User: What is the target, and where does the binder sit on it?

Target sequence: MTVLNRLAVAIALSLASAGSAEPIVGRAVVVDGDTFDVGRTRIRLWGIDAPEDRQTCTDMQQRAWPCGDRARNALRARLAAGSVRCEPQYLDRGGRQVAICTIGGRDLARQLVEQGWALDYPQFSRGVFQAAERQARVARVGVWRGRITPPWQWRSQHEVRTERGQQADRRCRIKGNINAEGQRIAHAPGQRDYATVRIDAGRGERWFCTLPAARAAGWRPAER

Starting binder sequence: PTEEDFERDFRALKKLGRKVSRELSARGNLDEKEWNRRFHKETNPMLDELFKKFPDFAKKDYSG

Advisor: The target is endonuclease YncB, a thermonuclease family protein from Pseudomonadota. The site includes its strand from Glu87 to Asp92, the adjoining Arg93, and a stretch of helix and loop from Gln123 to Val128. The 64-residue minibinder meets it with three helices, chiefly the second. All structures and effects on binding here are computed predictions, not measurements.

User: What does D31S do, in the loop before the binder's second helix?

Advisor: The predicted effect is positive. Asp31 only grazes target Arg93, whereas Ser31 rests against target Arg198. The binder also shifts, and its Glu32 gains packing and a salt bridge with target Arg155, so the benefit may be partly indirect. This variant becomes the best design so far.

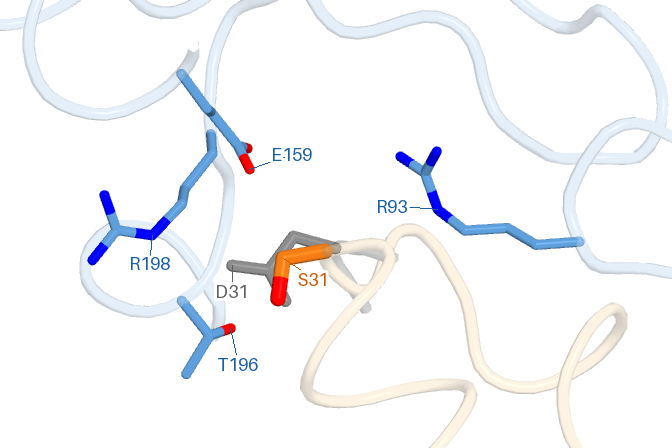
D31S, with the old side chain gray, the new one orange, and target residues Arg93, Glu159, Thr196 and Arg198 blue. Only one of the repeated predictions is pictured each time, with dashes for its possible hydrogen bonds; the text counts only contacts that most of the models share.

User: What about E32A, at the start of the second helix?

Advisor: It is strongly disfavored by the calculation. Alanine cannot reproduce Glu32's packing or salt bridge with target Arg155, which suggests that the acidic side chain matters. The variant has no reliable placement, so its contacts are uncertain.

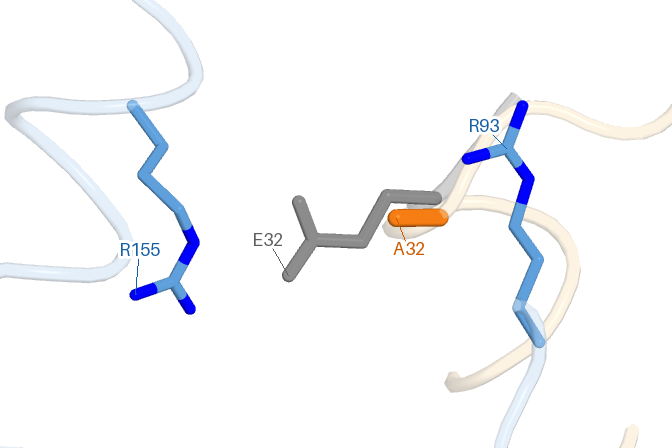
E32A overlaid on the earlier pose, beside target Arg93 and Arg155.

User: And H40N, midway along that helix?

Advisor: This variant is expected to be a much stronger binder. His40 simply lies against target Gln123. In an adjusted pose, Asn40 hydrogen bonds to Gln123, including its backbone, and packs against target Phe124. The compact amide probably fits these polar groups better than the ring does. The backbone of binder Ala58 also gains a hydrogen bond to target Arg110. H40N joins D31S in the best design so far.

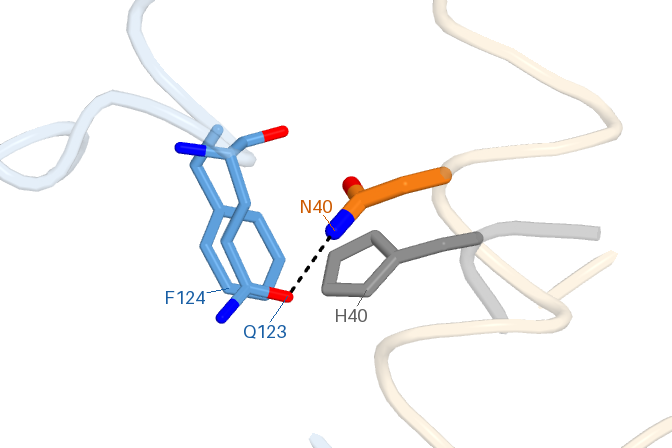
H40N with target Gln123 and Phe124.

User: What happens with N40E?

Advisor: The modelled interaction gets much weaker. Glu40 still touches target Gln123 but loses the hydrogen bonds and the contact with target Phe124. Glutamate is longer and its side chain cannot donate a hydrogen bond, a likely cause. As the binder moves, its Phe51 leaves target Val128, and its Ala58 loses the bond to target Arg110.

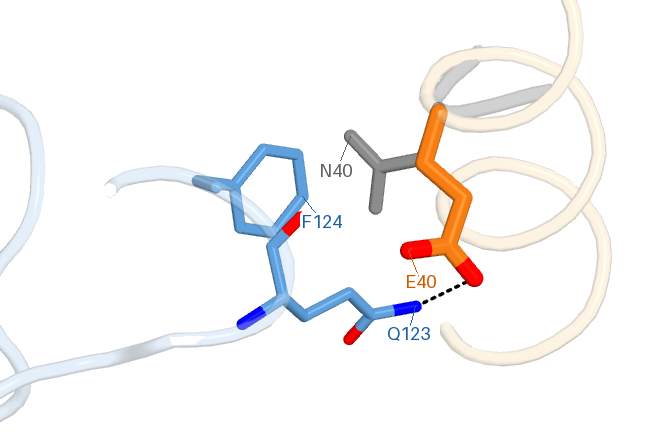
N40E beside target Gln123 and Phe124.

User: How does K14M, in the first helix, fare?

Advisor: It is predicted to be deleterious. Both side chains lean on target Gln89, but the pose changes and binder Ala58 loses its bond to target Arg110. Removing a positive charge near target Glu87 may contribute, although the direct contacts do not settle the cause.

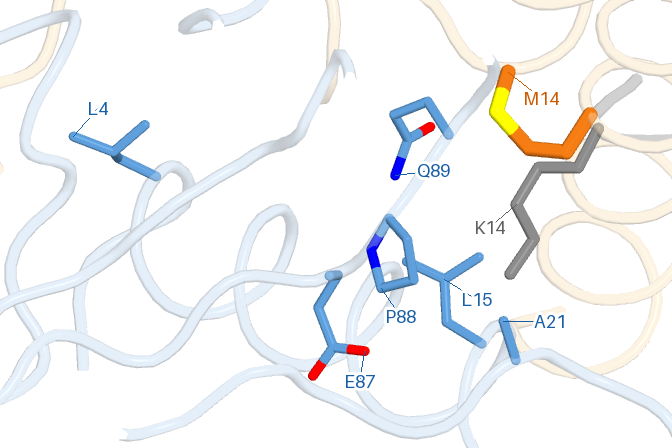
K14M among target residues including Glu87, Pro88 and Gln89.

User: What about S31P, back in the loop?

Advisor: The predicted effect is neutral. Ser31 now only brushes target Arg93 and Glu159. Proline likewise brushes Arg93, against which binder Glu32 gains packing. The serine hydroxyl therefore seems dispensable, though Ser31 stays.

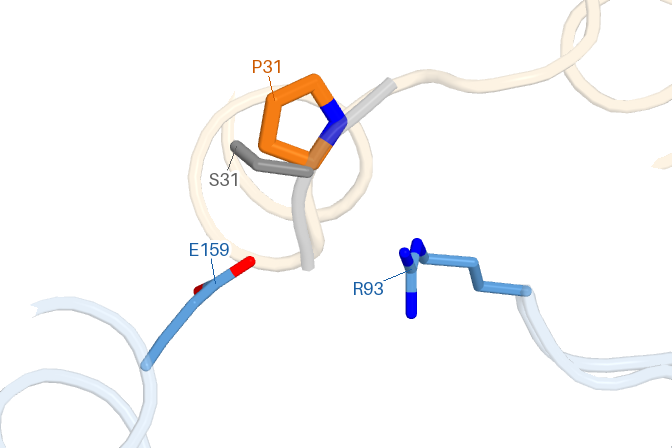
S31P near target Arg93 and Glu159.

User: And L30R, next door?

Advisor: The calculation shows no real preference. Leu30 and Arg30 both hydrogen bond to target Arg93 through their backbone, which presumably makes the side chain secondary. The binder shifts and its Ala58 loses the bond to target Arg110, at no evident cost.

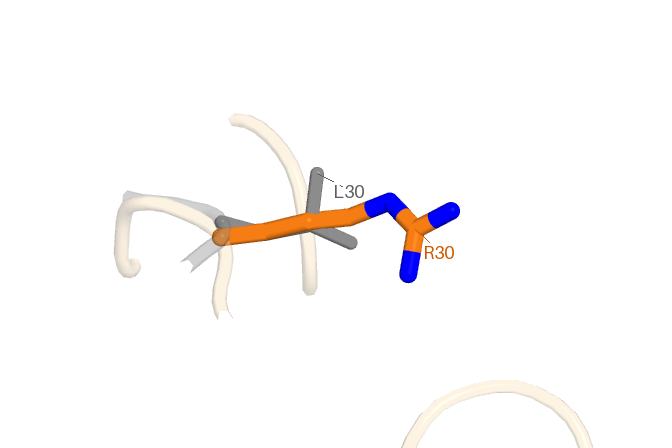
L30R, with no target residue close enough to draw.

User: What does L47G do in the second helix?

Advisor: The predicted effect is strongly negative. Leu47 packs against target Arg126, which glycine hardly reaches. In the altered pose, binder Asn44 gains a hydrogen bond to Arg126 but loses its packing there and its bond to the target's Gln123 backbone. Lost nonpolar surface and glycine's tendency to loosen helices could both contribute.

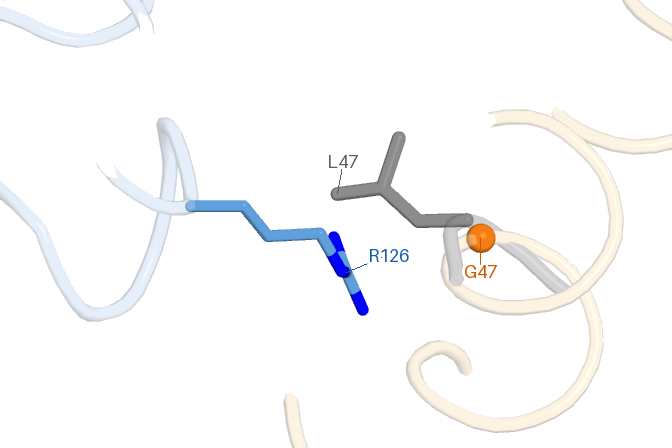
L47G and target Arg126, with the old binder overlaid on the new pose.

User: How about F57Y, in the third helix?

Advisor: It is predicted to be neutral. Phe57 has no consistent target contact, and tyrosine merely skims target Ile100, so the added hydroxyl appears to offer little.

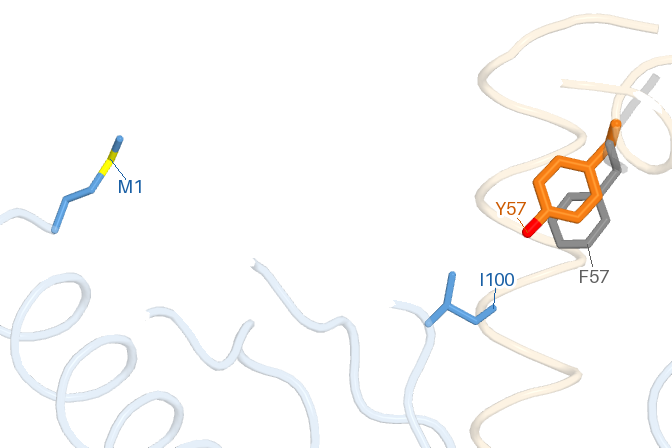
F57Y with target Met1 and Ile100.

User: What is the outcome of L30V?

Advisor: The modelled interaction stays about as strong. Valine preserves the loop's backbone hydrogen bond to target Arg93, while a shift brings binder Trp35 against target Tyr90. Leucine, arginine and valine all fare alike here, as suits a backbone contact.

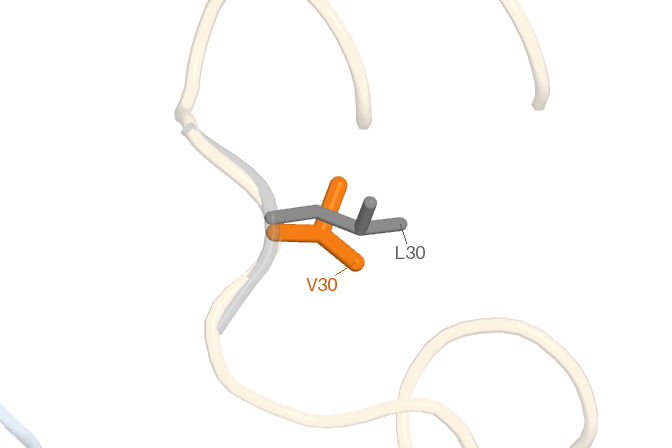
L30V, with the old binder overlaid on the new pose.

User: And F51M, late in the second helix?

Advisor: Predicted binding is essentially unchanged. Methionine covers target Arg126 and Val128 as phenylalanine does, suggesting that nonpolar bulk suffices. Elsewhere, binder Phe57 gains contact with target Val128, and binder Glu32 loses its salt bridge to target Arg155. Phe51 is retained.

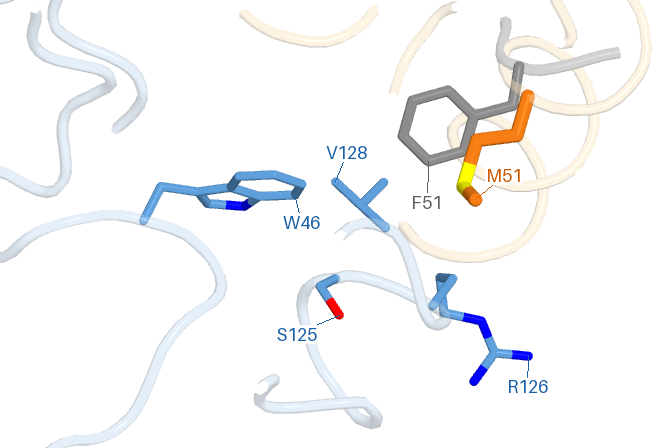
F51M with target Trp46, Ser125, Arg126 and Val128.

User: What does E32W do?

Advisor: This variant is expected to be a far weaker binder. Glu32 pairs with target Arg155, though it also lies near the like charge of target Asp200. Tryptophan removes the charge and adds bulk, and the binder can no longer be placed with confidence. Since alanine fares similarly, lost charge is a likelier explanation than size alone.

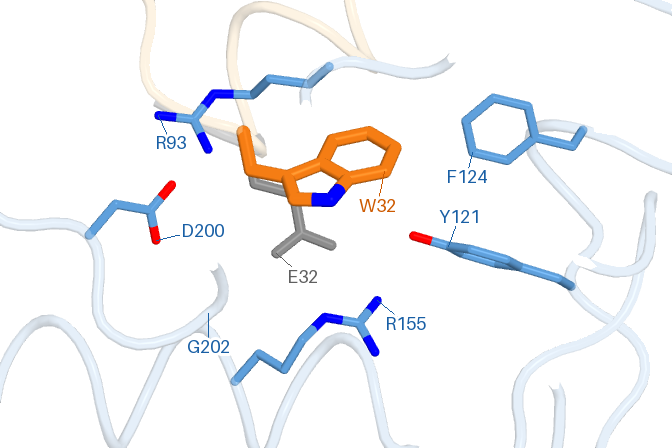
E32W overlaid on the earlier pose, among target residues including Arg93, Arg155 and Asp200.

User: How does N40F compare with the best design so far?

Advisor: It is disfavored by the calculation. Phenylalanine lies against target Gln123 and Phe124 but lacks asparagine's hydrogen bonds. The binder moves, losing the links from its Glu32, Asn36 and Asn44 to the target's Arg155 charge, Phe124 and Gln123 backbone, respectively. Packing alone apparently cannot replace the amide.

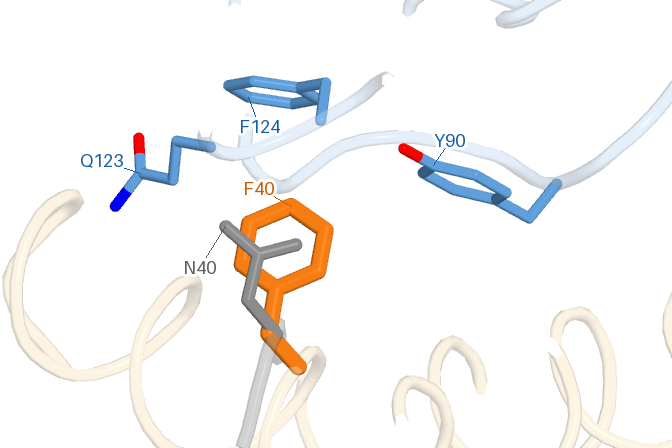
N40F with target Tyr90, Gln123 and Phe124.

User: What about K60Y, in the third helix?

Advisor: The substitution is predicted to be neutral. Neither Lys60 in the best design so far nor Tyr60 holds a lasting target contact. The pose changes and binder Ala58 loses its bond to target Arg110, again without apparent penalty.

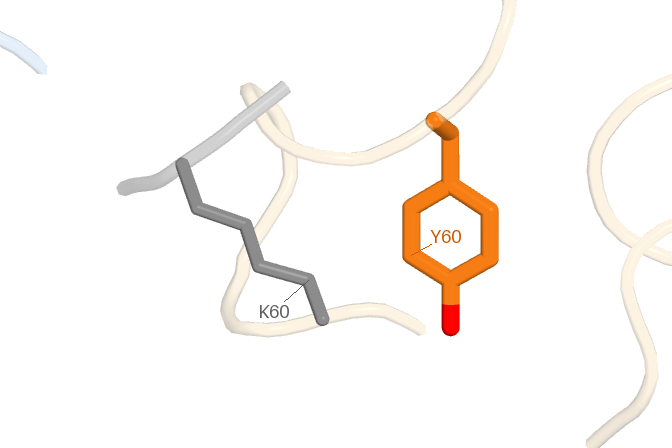
K60Y, with the old binder overlaid on the new pose.

User: And N44E, in the second helix?

Advisor: The modelled interaction gets weaker. Glu44 keeps the packing against target Arg126 and adds a salt bridge, but gives up Asn44's hydrogen bond to the target's Gln123 backbone. That bond may be worth more than the charge pair. The pose also shifts, with binder Phe10 reaching target Ile11 and binder Ala58 losing its bond to target Arg110.

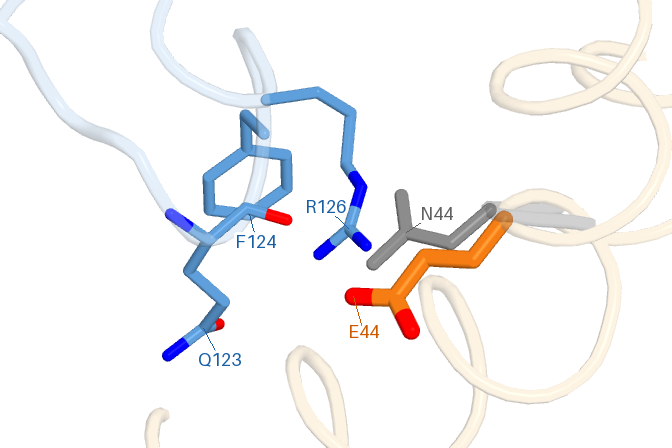
N44E with target Gln123, Phe124 and Arg126.

User: What does D61K do in the third helix?

Advisor: It is strongly favored by the calculation. Asp61 has no stable partner on the target, while Lys61 forms a salt bridge with target Glu87. The charge reversal plausibly helps seat this end of the binder: its Phe10 now meets target Glu87, its Tyr62 meets target Trp46, and its Ser63 replaces Ala58 in making a backbone hydrogen bond to target Arg110. Binder Phe51 loses contact with target Arg126. D61K is carried into the best design so far.

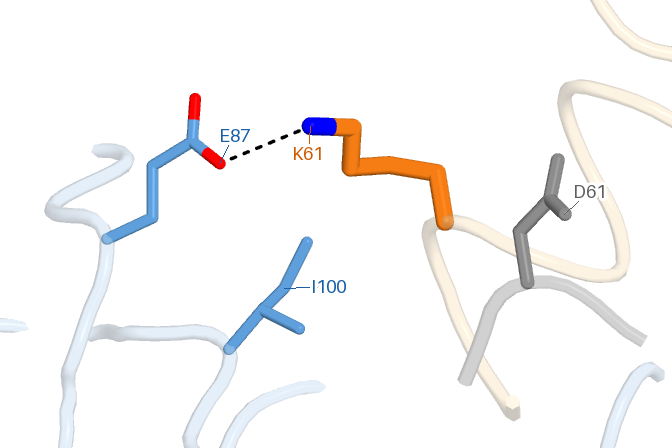
D61K with target Glu87 and Ile100, the old binder overlaid on the new pose.

User: How does D48M, in the second helix, fare?

Advisor: The predicted effect is neutral. Asp48's salt bridge with target Arg126 becomes methionine packing against the same residue, which may compensate. Binder Asn36 gains a hydrogen bond to target Tyr121, while binder Ser63 loses contact with target Val128. Asp48 stays.

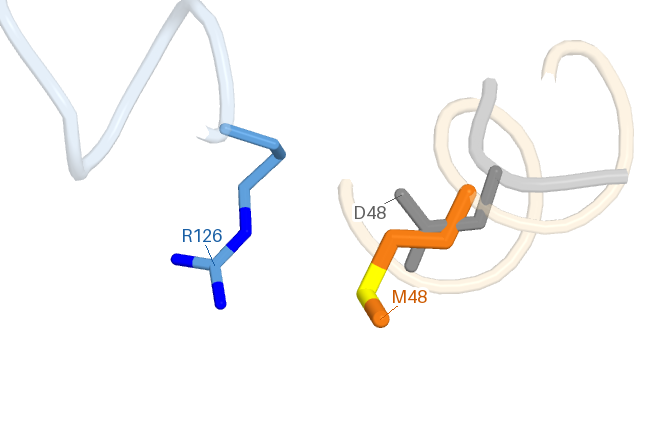
D48M beside target Arg126.

User: And E32D?

Advisor: This variant is expected to bind about equally well. The shorter aspartate gives up Glu32's contacts with target Arg155 and forms a salt bridge with target Arg93 instead. Unlike alanine and tryptophan, it keeps the negative charge, which seemingly can serve either arginine. Glu32 is retained.

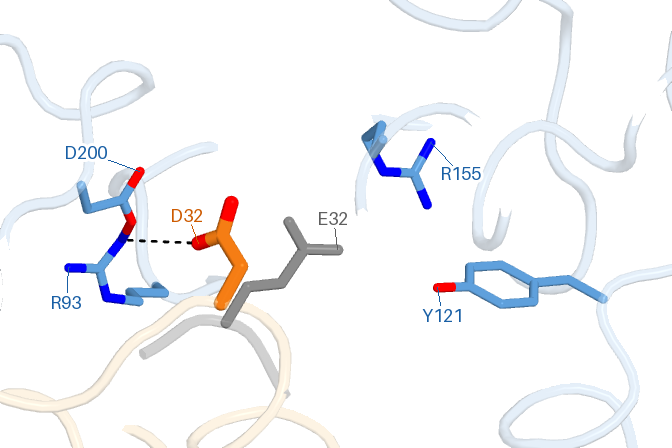
E32D with target Arg93, Tyr121, Arg155 and Asp200.

User: Which design is best overall?

Advisor: The one carrying D31S, H40N and D61K, which is expected to be a much stronger binder than the start and has a confidently predicted interface.

Its sequence: PTEEDFERDFRALKKLGRKVSRELSARGNLSEKEWNRRFNKETNPMLDELFKKFPDFAKKKYSG

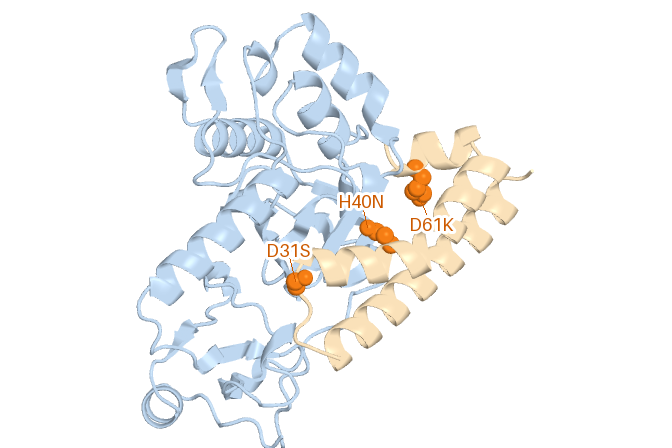
The whole final complex, with the target pale blue, the binder pale orange, and side chains that differ from the start as orange spheres.

User: So what does this target want from a binder?

Advisor: The predictions favor complementary charges: an acidic residue at binder position 32, near target Arg155 and Arg93, and lysines at 14 and 61, both paired with target Glu87 in the final design. They favor asparagines at binder positions 40 and 44, bonding to the target's Gln123 backbone. Nonpolar packing comes from binder Leu47 against target Arg126, and phenylalanine or methionine at 51 against target Val128. Binder Trp35, Phe39 and Tyr62 add aromatic contacts, though no variant tests them.

Within the binder, serine is preferred to aspartate at 31, with proline comparable to serine, while positions 30, 48, 57 and 60 tolerate the substitutions tried. The predictions argue against alanine or tryptophan at 32, histidine, glutamate or phenylalanine at 40, methionine at 14, glycine at 47 and aspartate at 61. They also disfavor glutamate at 44, even though it adds a salt bridge.